Side-chain replacements in a minibinder for a Rhodobacterales PAS domain

A tyrosine on a beta strand marked the centre of the chosen site on this target, a PAS domain-containing protein from Rhodobacterales. Around it lay hydrophobic side chains, with acidic residues and arginines at the edges. All structures and binding effects described here were computed, not measured, and may be mistaken.

Target sequence, possibly one domain of the protein: MFTADFSASDLDPALKPLLLFWQKASHAGAFPRLAEVGLPYVGTMTNILAVFEIERTGTGEAADFKALYVRSKIINTLSTKVAGTRLSERPGFGPGSMIWTCFAEVAANPRPLLVSLPYVGPLPEYRSSTEIMLPLRGEGTTVDYVMTGVVLLEQEYLCPDRA

Starting binder, a helical design of 88 residues: SEFRRLVRELWRLYQQFSDAADRAEAARARGDREARRAALEEMARVYREMVALVRKNPRHMSELKQIRDRNPGAFPPLMEKVERILAR

Computed backbone of the complex, before any changes:
Amino acid sequence: MFTADFSASDLDPALKPLLLFWQKASHAGAFPRLAEVGLPYVGTMTNILAVFEIERTGTGEAADFKALYVRSKIINTLSTKVAGTRLSERPGFGPGSMIWTCFAEVAANPRPLLVSLPYVGPLPEYRSSTEIMLPLRGEGTTVDYVMTGVVLLEQEYLCPDRA
Amino acid sequence: SEFRRLVRELWRLYQQFSDAADRAEAARARGDREARRAALEEMARVYREMVALVRKNPRHMSELKQIRDRNPGAFPPLMEKVERILAR
Repeated sequence: MFTADFSASDLDPALKPLLLFWQKASHAGAFPRLAEVGLPYVGTMTNILAVFEIERTGTGEAADFKALYVRSKIINTLSTKVAGTRLSERPGFGPGSMIWTCFAEVAANPRPLLVSLPYVGPLPEYRSSTEIMLPLRGEGTTVDYVMTGVVLLEQEYLCPDRA
Repeated sequence: SEFRRLVRELWRLYQQFSDAADRAEAARARGDREARRAALEEMARVYREMVALVRKNPRHMSELKQIRDRNPGAFPPLMEKVERILAR
């Protein structure tokens, strides 16, 4: 499901640069601000990135998660159009889902999460997804955004090179 | 807030720019010169909108410029290349 107990060396090579970028943007124990995460080469060089806004109630609780930017073809393949939509508007992604629980955890207890979920998309060669969820601040000290990277893990079979 | 709205708009423009870049590359790979030119024109238009957005919001200009400047290969050099292709 998720863990906060991981390091860059535990990550898929495609996810590692995103975590390292996020760590470099962090200073003195403060999470990066969204404004410090622009449109770097990450967006054009890595098709794994997405950014979500945490929509909070008047009392500060997370109510939903709105996709601001989706470079990830994996995320776009799972749904028709993701950018501009809320997590609750996508079937199977609302409250009670595994993915919602992970976003809610970042919103309530901000820290990098490593997330592993069963793959339920249309591509039969994949068994699971691996995702990192990285908190970002808004204007002040509150975490108002989640930056994510997603990769798919293939099904095991005897010899991919030979079949 | 004004900053939150600015950030949303900037990231919406990032999405448009990236989508146009994907279309430009796909068109190049298949040899579709008309589609490539249209995509490059869209990239240039969106870039100009990003610049305009930063200029309209001087309170946050230094912060936004730092983001852009930390990624010099993504915008200033790339846009010079795009503009040269469009000038042909």

The binder's first helix ran across the site, with W11, Y14, Q15 and S18 all touching that tyrosine, target Y69. Its third helix lay against target R33 and A35. Each step was compared with the parent sequence, meaning the best design up to that point.

Step 1. Three replacements, D to W at position 22, E to R at position 63 and G to L at position 73, were together predicted to destabilize the complex severely. In the parent, binder D22 on the first helix formed a salt bridge with target R71, and E63 on the third formed one with target R33. Loop residue G73 only grazed target Y41. The variant could not be placed reliably on the target. Losing the acidic partners of those arginines, and setting a positive charge near R33, was a plausible cause, but the blame could not be divided among the replacements.

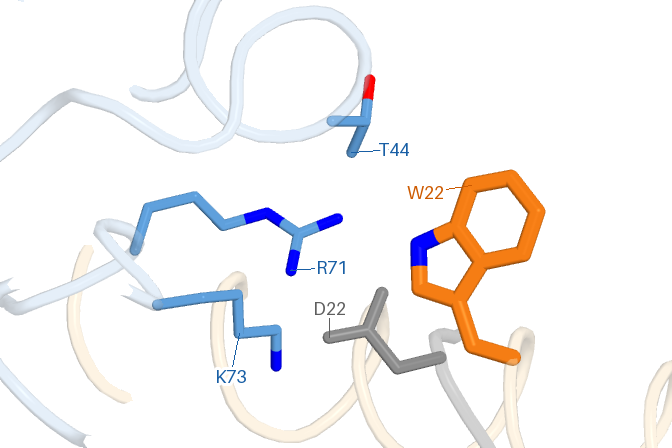
D to W at position 22, laid onto the parent's pose near target T44, R71 and K73, with the old side chain gray, the new one orange and target residues blue. Each close-up shows one of several predicted models, with close polar atoms joined by dashes; the description keeps to bonds found in a majority of the models.

Step 2. With E to D at position 63 alone, the modelled interface improved greatly. The shorter side chain kept its negative charge, yet in this model it lost the salt bridge to target R33 and only brushed target A35. Nearby, binder Q66 came to rest on A35, while binder R8 moved close to the like-charged target R86. The third helix may have settled more comfortably, but these contacts did not account for so large a gain. D63 was carried forward.

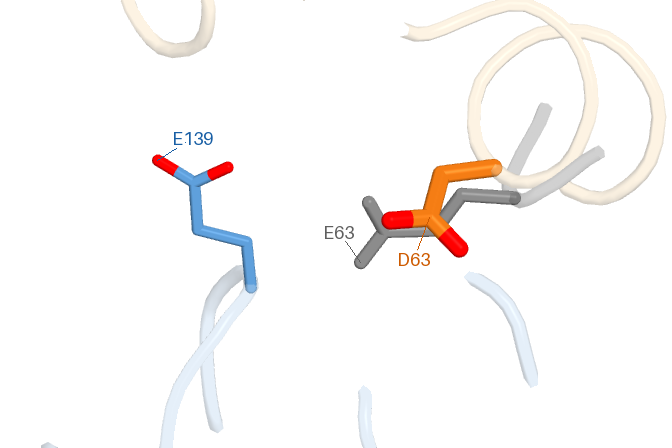
E to D at position 63, with the old binder laid onto the new pose and target E139 drawn.

Step 3. Q to V at position 15 gave a far poorer predicted binder. From the first helix, the glutamine had lain against target Y69 and A83 and made a hydrogen bond to the backbone of target V70. With valine, no dependable binding pose emerged. Valine is short, branched and unable to form side-chain hydrogen bonds, so the position appeared to need reach as well as a polar tip. The parent was kept.

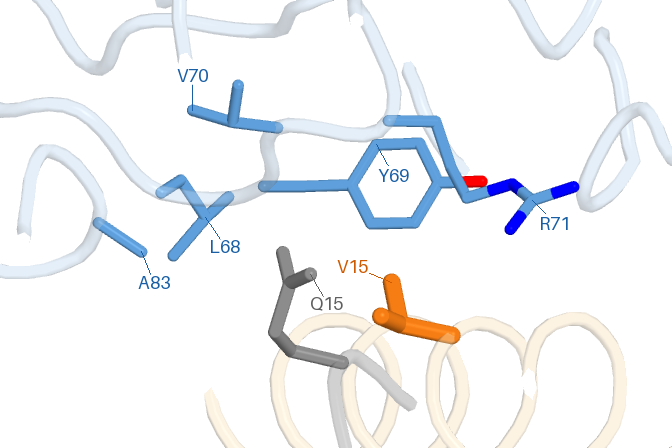
Q to V at position 15, beside target Y69, V70 and A83.

Step 4. Predicted binding was sharply reduced by R to D at position 8. This first-helix arginine had formed salt bridges with target E53 and E55, although it also lay near the positive target K66 and R86. The variant had no convincing position on the target. Aspartate probably turned attraction to the glutamates into repulsion, outweighing any benefit from the basic neighbours. R8 stayed.

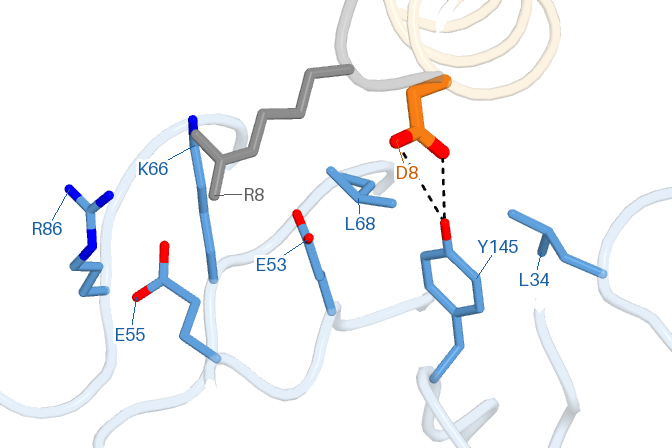
R to D at position 8, among target E53, E55, K66 and R86.

Step 5. The modelled interface deteriorated badly after N to F at position 71. The binder's asparagine, in the loop following the third helix, had made only glancing contact with target L39. Phenylalanine might have been expected to suit a leucine neighbour, but the complex could no longer be modelled with confidence. So faint a contact did not explain the loss. The ring may have crowded the target or disturbed the binder's loop, and it was not kept.

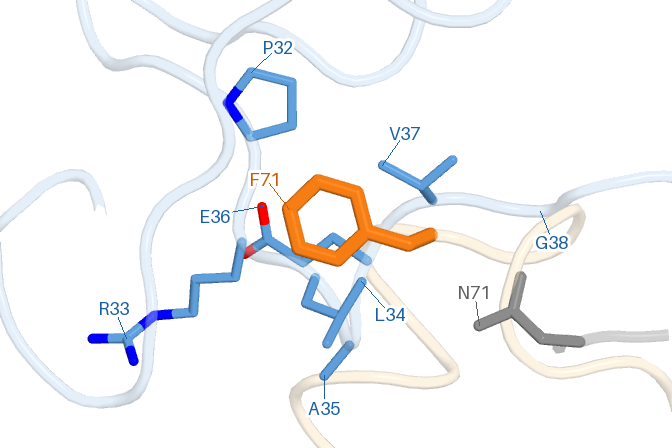
N to F at position 71, laid onto the parent's pose beside the target stretch from P32 to G38.

Step 6. F to L at position 3 was predicted to destabilize the complex strongly. Near the start of the first helix, the phenylalanine had rested against E139 in a target loop. Leucine preserved the hydrophobic character but left the binding pose uncertain. This suggested that a broad, flat ring fitted the loop better than a smaller, branched side chain. The parent was retained.

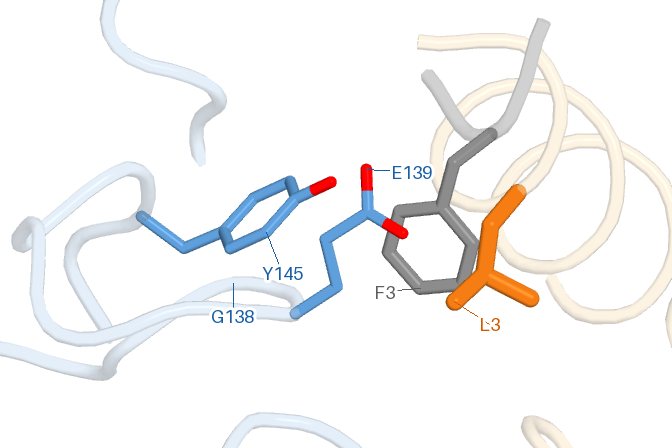
F to L at position 3, laid onto the parent's pose near target G138, E139 and Y145.

Step 7. Q to L at position 66 produced a better predicted binder. The glutamine, on the third helix, had touched target A35, whereas the leucine made no lasting contact. Binder I67 also left A35, and binder R70 lost its hydrogen bond to the backbone of target E36. Meanwhile, binder L10 gained hydrophobic contact with target L39. Leucine favors helices and may have helped through the binder's own packing, though the contacts offered no clear explanation. L66 joined D63 in the parent sequence.

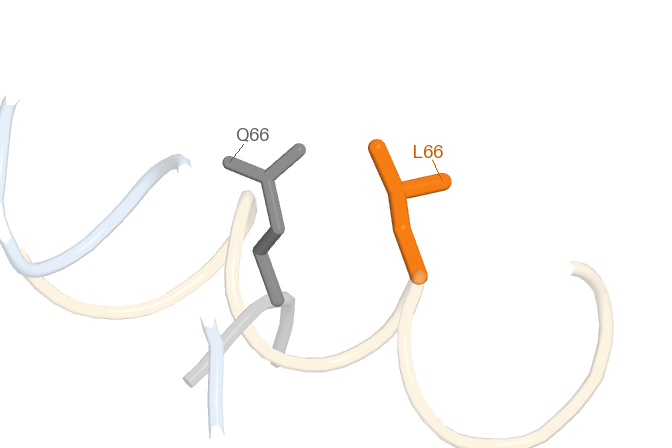
Q to L at position 66, with the old binder laid onto the new pose and no target residue close enough to draw.

Step 8. When D to P at position 19 was tried, predicted binding was greatly reduced. The aspartate had no persistent target contact, but it sat in the first helix between S18 and D22, which engaged target Y69 and R71. Proline lacks the backbone hydrogen that a helix needs and tends to introduce a kink. Distortion of the main binding helix was therefore a likely reason that no reliable pose was found. D19 remained.

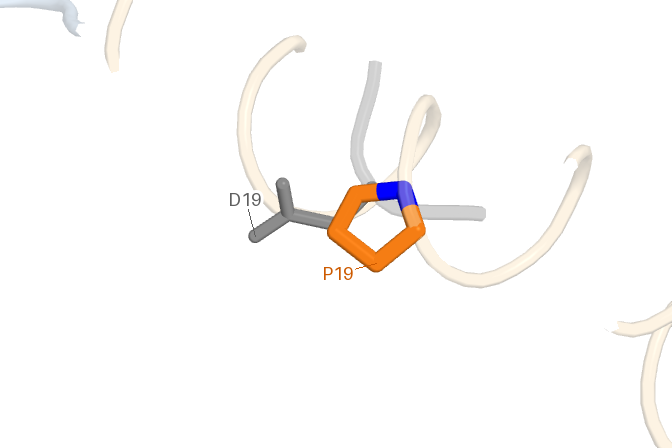
D to P at position 19, laid onto the parent's pose, with no target residue within drawing range.

Step 9. Combining Q to N at position 15, D to S at position 63 and L to Q at position 66 made a much poorer predicted binder. Binder N15 still touched target Y69, but it lost A83 and hydrogen bonded to the backbone of target L68 instead of V70. D63, which in this parent formed a salt bridge with target R33, gave way to a serine that hydrogen bonded to target E139. Binder Q66 and I67 returned to target A35, and binder L10 left target L39. The result agreed with a need for glutamine's length at position 15, but the other replacements also undid earlier favorable choices, so no single cause was isolated. None was kept.

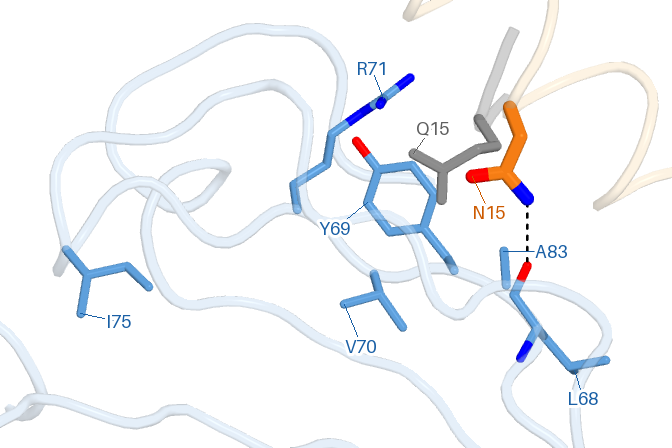
Q to N at position 15, near target L68, Y69, V70 and A83.

Step 10. The modelled interface improved with F to Y at position 3, W to F at position 11 and K to R at position 56. Binder Y3 kept an aromatic ring against target G138 and E139, though it lost the contact F3 had made with target Y145 in the parent. F11 sat in the same hydrophobic patch as the tryptophan, formed by target L34, L39, V51, L68 and Y69. Position 56, on the second helix, stayed clear of the target. Elsewhere, binder I67 settled on target L34 and A35, and binder R70 regained its hydrogen bond to the E36 backbone. Binder L10 lost target L39, Y14 lost a hydrogen bond to the target P40 backbone, and R8 moved away from target R86. A smaller central ring may have let the helices seat differently, but credit belonged to the set, and all three were carried forward.

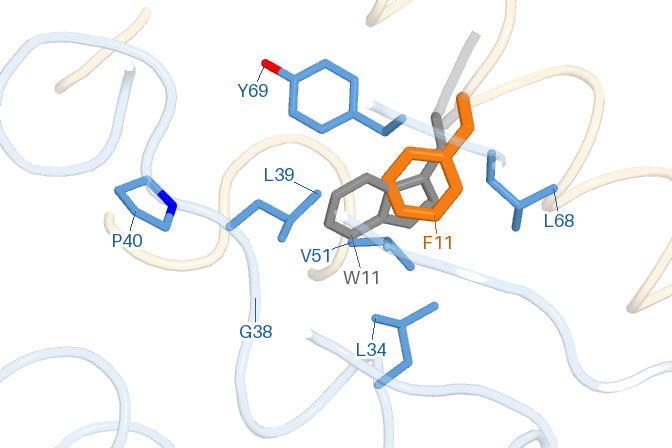
W to F at position 11, surrounded by target L34, L39, V51, L68 and Y69.

Step 11. V to T at position 46 left predicted binding essentially unchanged. Neither side chain at this second-helix position made sustained contact with the target. Threonine resembles valine in shape, and its hydroxyl apparently mattered little away from the interface. The parent stood.

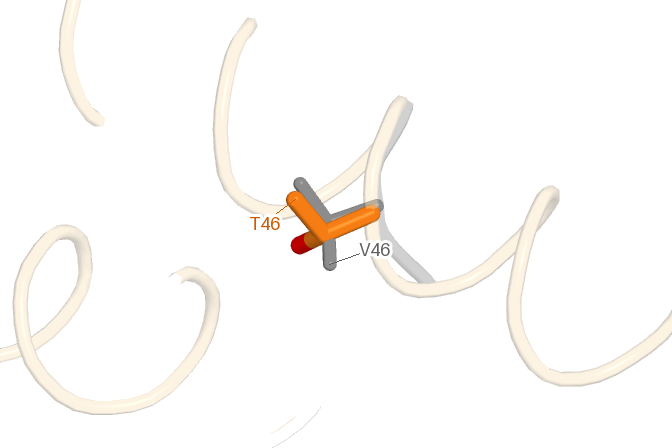
V to T at position 46, with no target residue near enough to show.

Step 12. L to K at position 66 was predicted neither to stabilize nor to destabilize the complex appreciably. In this parent the leucine touched target A35, and the lysine did the same. Its long hydrocarbon stem could presumably stand in for leucine while the charged end stayed in solvent. L66 was retained.

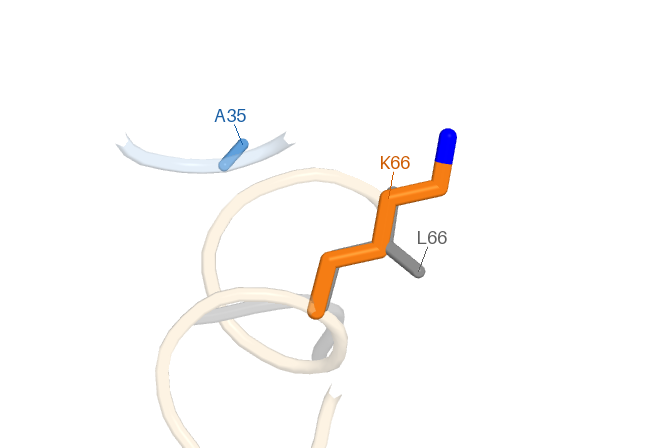
L to K at position 66, next to target A35.

Step 13. After M to R at position 61, the design was about as good a predicted binder as its parent. This third-helix position had no regular target contact with either residue, so the added charge found no partner there. Binder L78 lost its contact with target Y41, at no evident cost. The replacement was not adopted.

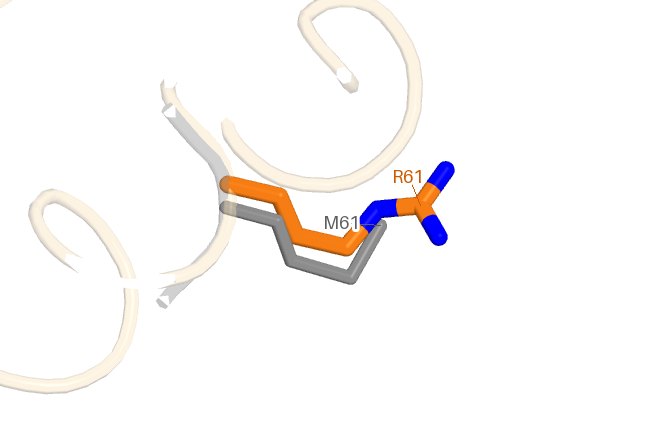
M to R at position 61, with no target residue close enough to appear.

Step 14. With V to T at position 46, M to R at position 61 and P to V at position 72, predicted binding held roughly level. None of these positions engaged the target consistently, before or after. Binder N71, next to the replaced loop proline, gained packing against target L39 and a hydrogen bond to its backbone. The loop may have shifted, but its new contacts brought no net advantage, and the parent was kept.

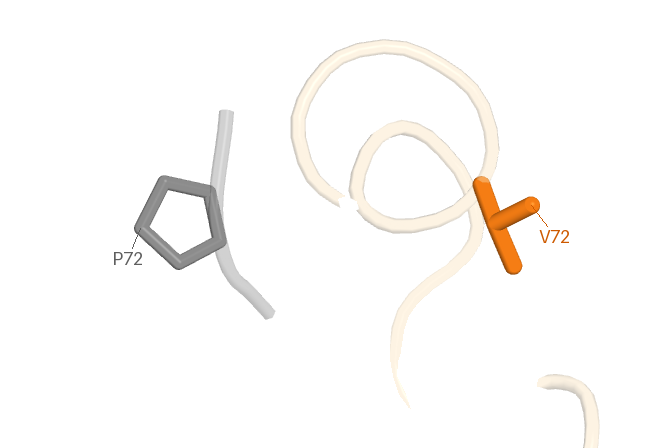
P to V at position 72, with the old binder laid onto the new pose and no target residue in range.

Step 15. R to L at position 68 made little difference to the modelled interface. The binder's arginine, on the third helix, had no stable target contact, and the leucine only skimmed target L39. Binder R8 again approached target R86. The leucine probably buried too little surface to matter, and it was not carried forward.

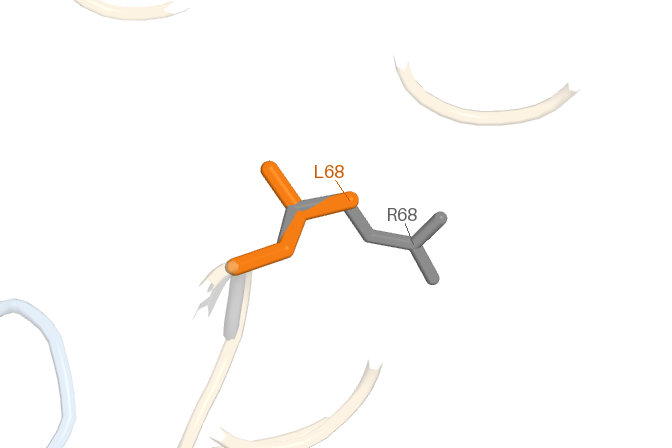
R to L at position 68, with no target residue near enough to be drawn.

The best design overall came from step 10 and held Y3, F11, R56, D63 and L66 in place of the starting residues. It was a far better predicted binder than the start, and its interface was modelled with confidence.

Final sequence: SEYRRLVRELFRLYQQFSDAADRAEAARARGDREARRAALEEMARVYREMVALVRRNPRHMSDLKLIRDRNPGAFPPLMEKVERILAR

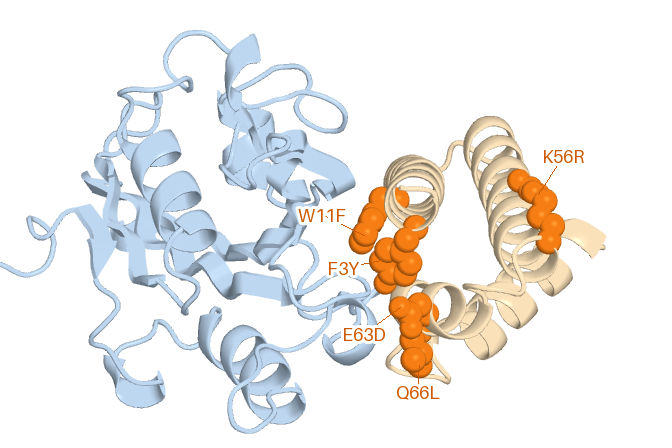
The whole final complex, with the target pale blue, the binder pale orange and side chains that differ from the start shown as orange spheres.

The predictions favored an unbroken first helix carrying aromatic residues at position 3, against target G138 and E139, and at position 11, in the hydrophobic patch beside target Y69. Binder Y14, Q15 and S18 surrounded that tyrosine, with glutamine long enough to reach the target V70 backbone. Charges were matched at the edges: binder R4 with target E53 and D144, R8 with E53 and E55, D22 with R71, and D63 with R33. Of these, only positions 8 and 63 were tested singly, with arginine preferred to aspartate at 8 and aspartate to glutamate at 63. Leucine or lysine served at position 66, beside target A35, while the replacements at 46, 61, 68 and 72 offered no gain. The models argued against reversing the charge at position 8, shortening Q15, removing the ring at position 3, placing a bulky ring at position 71, or putting proline within the first helix.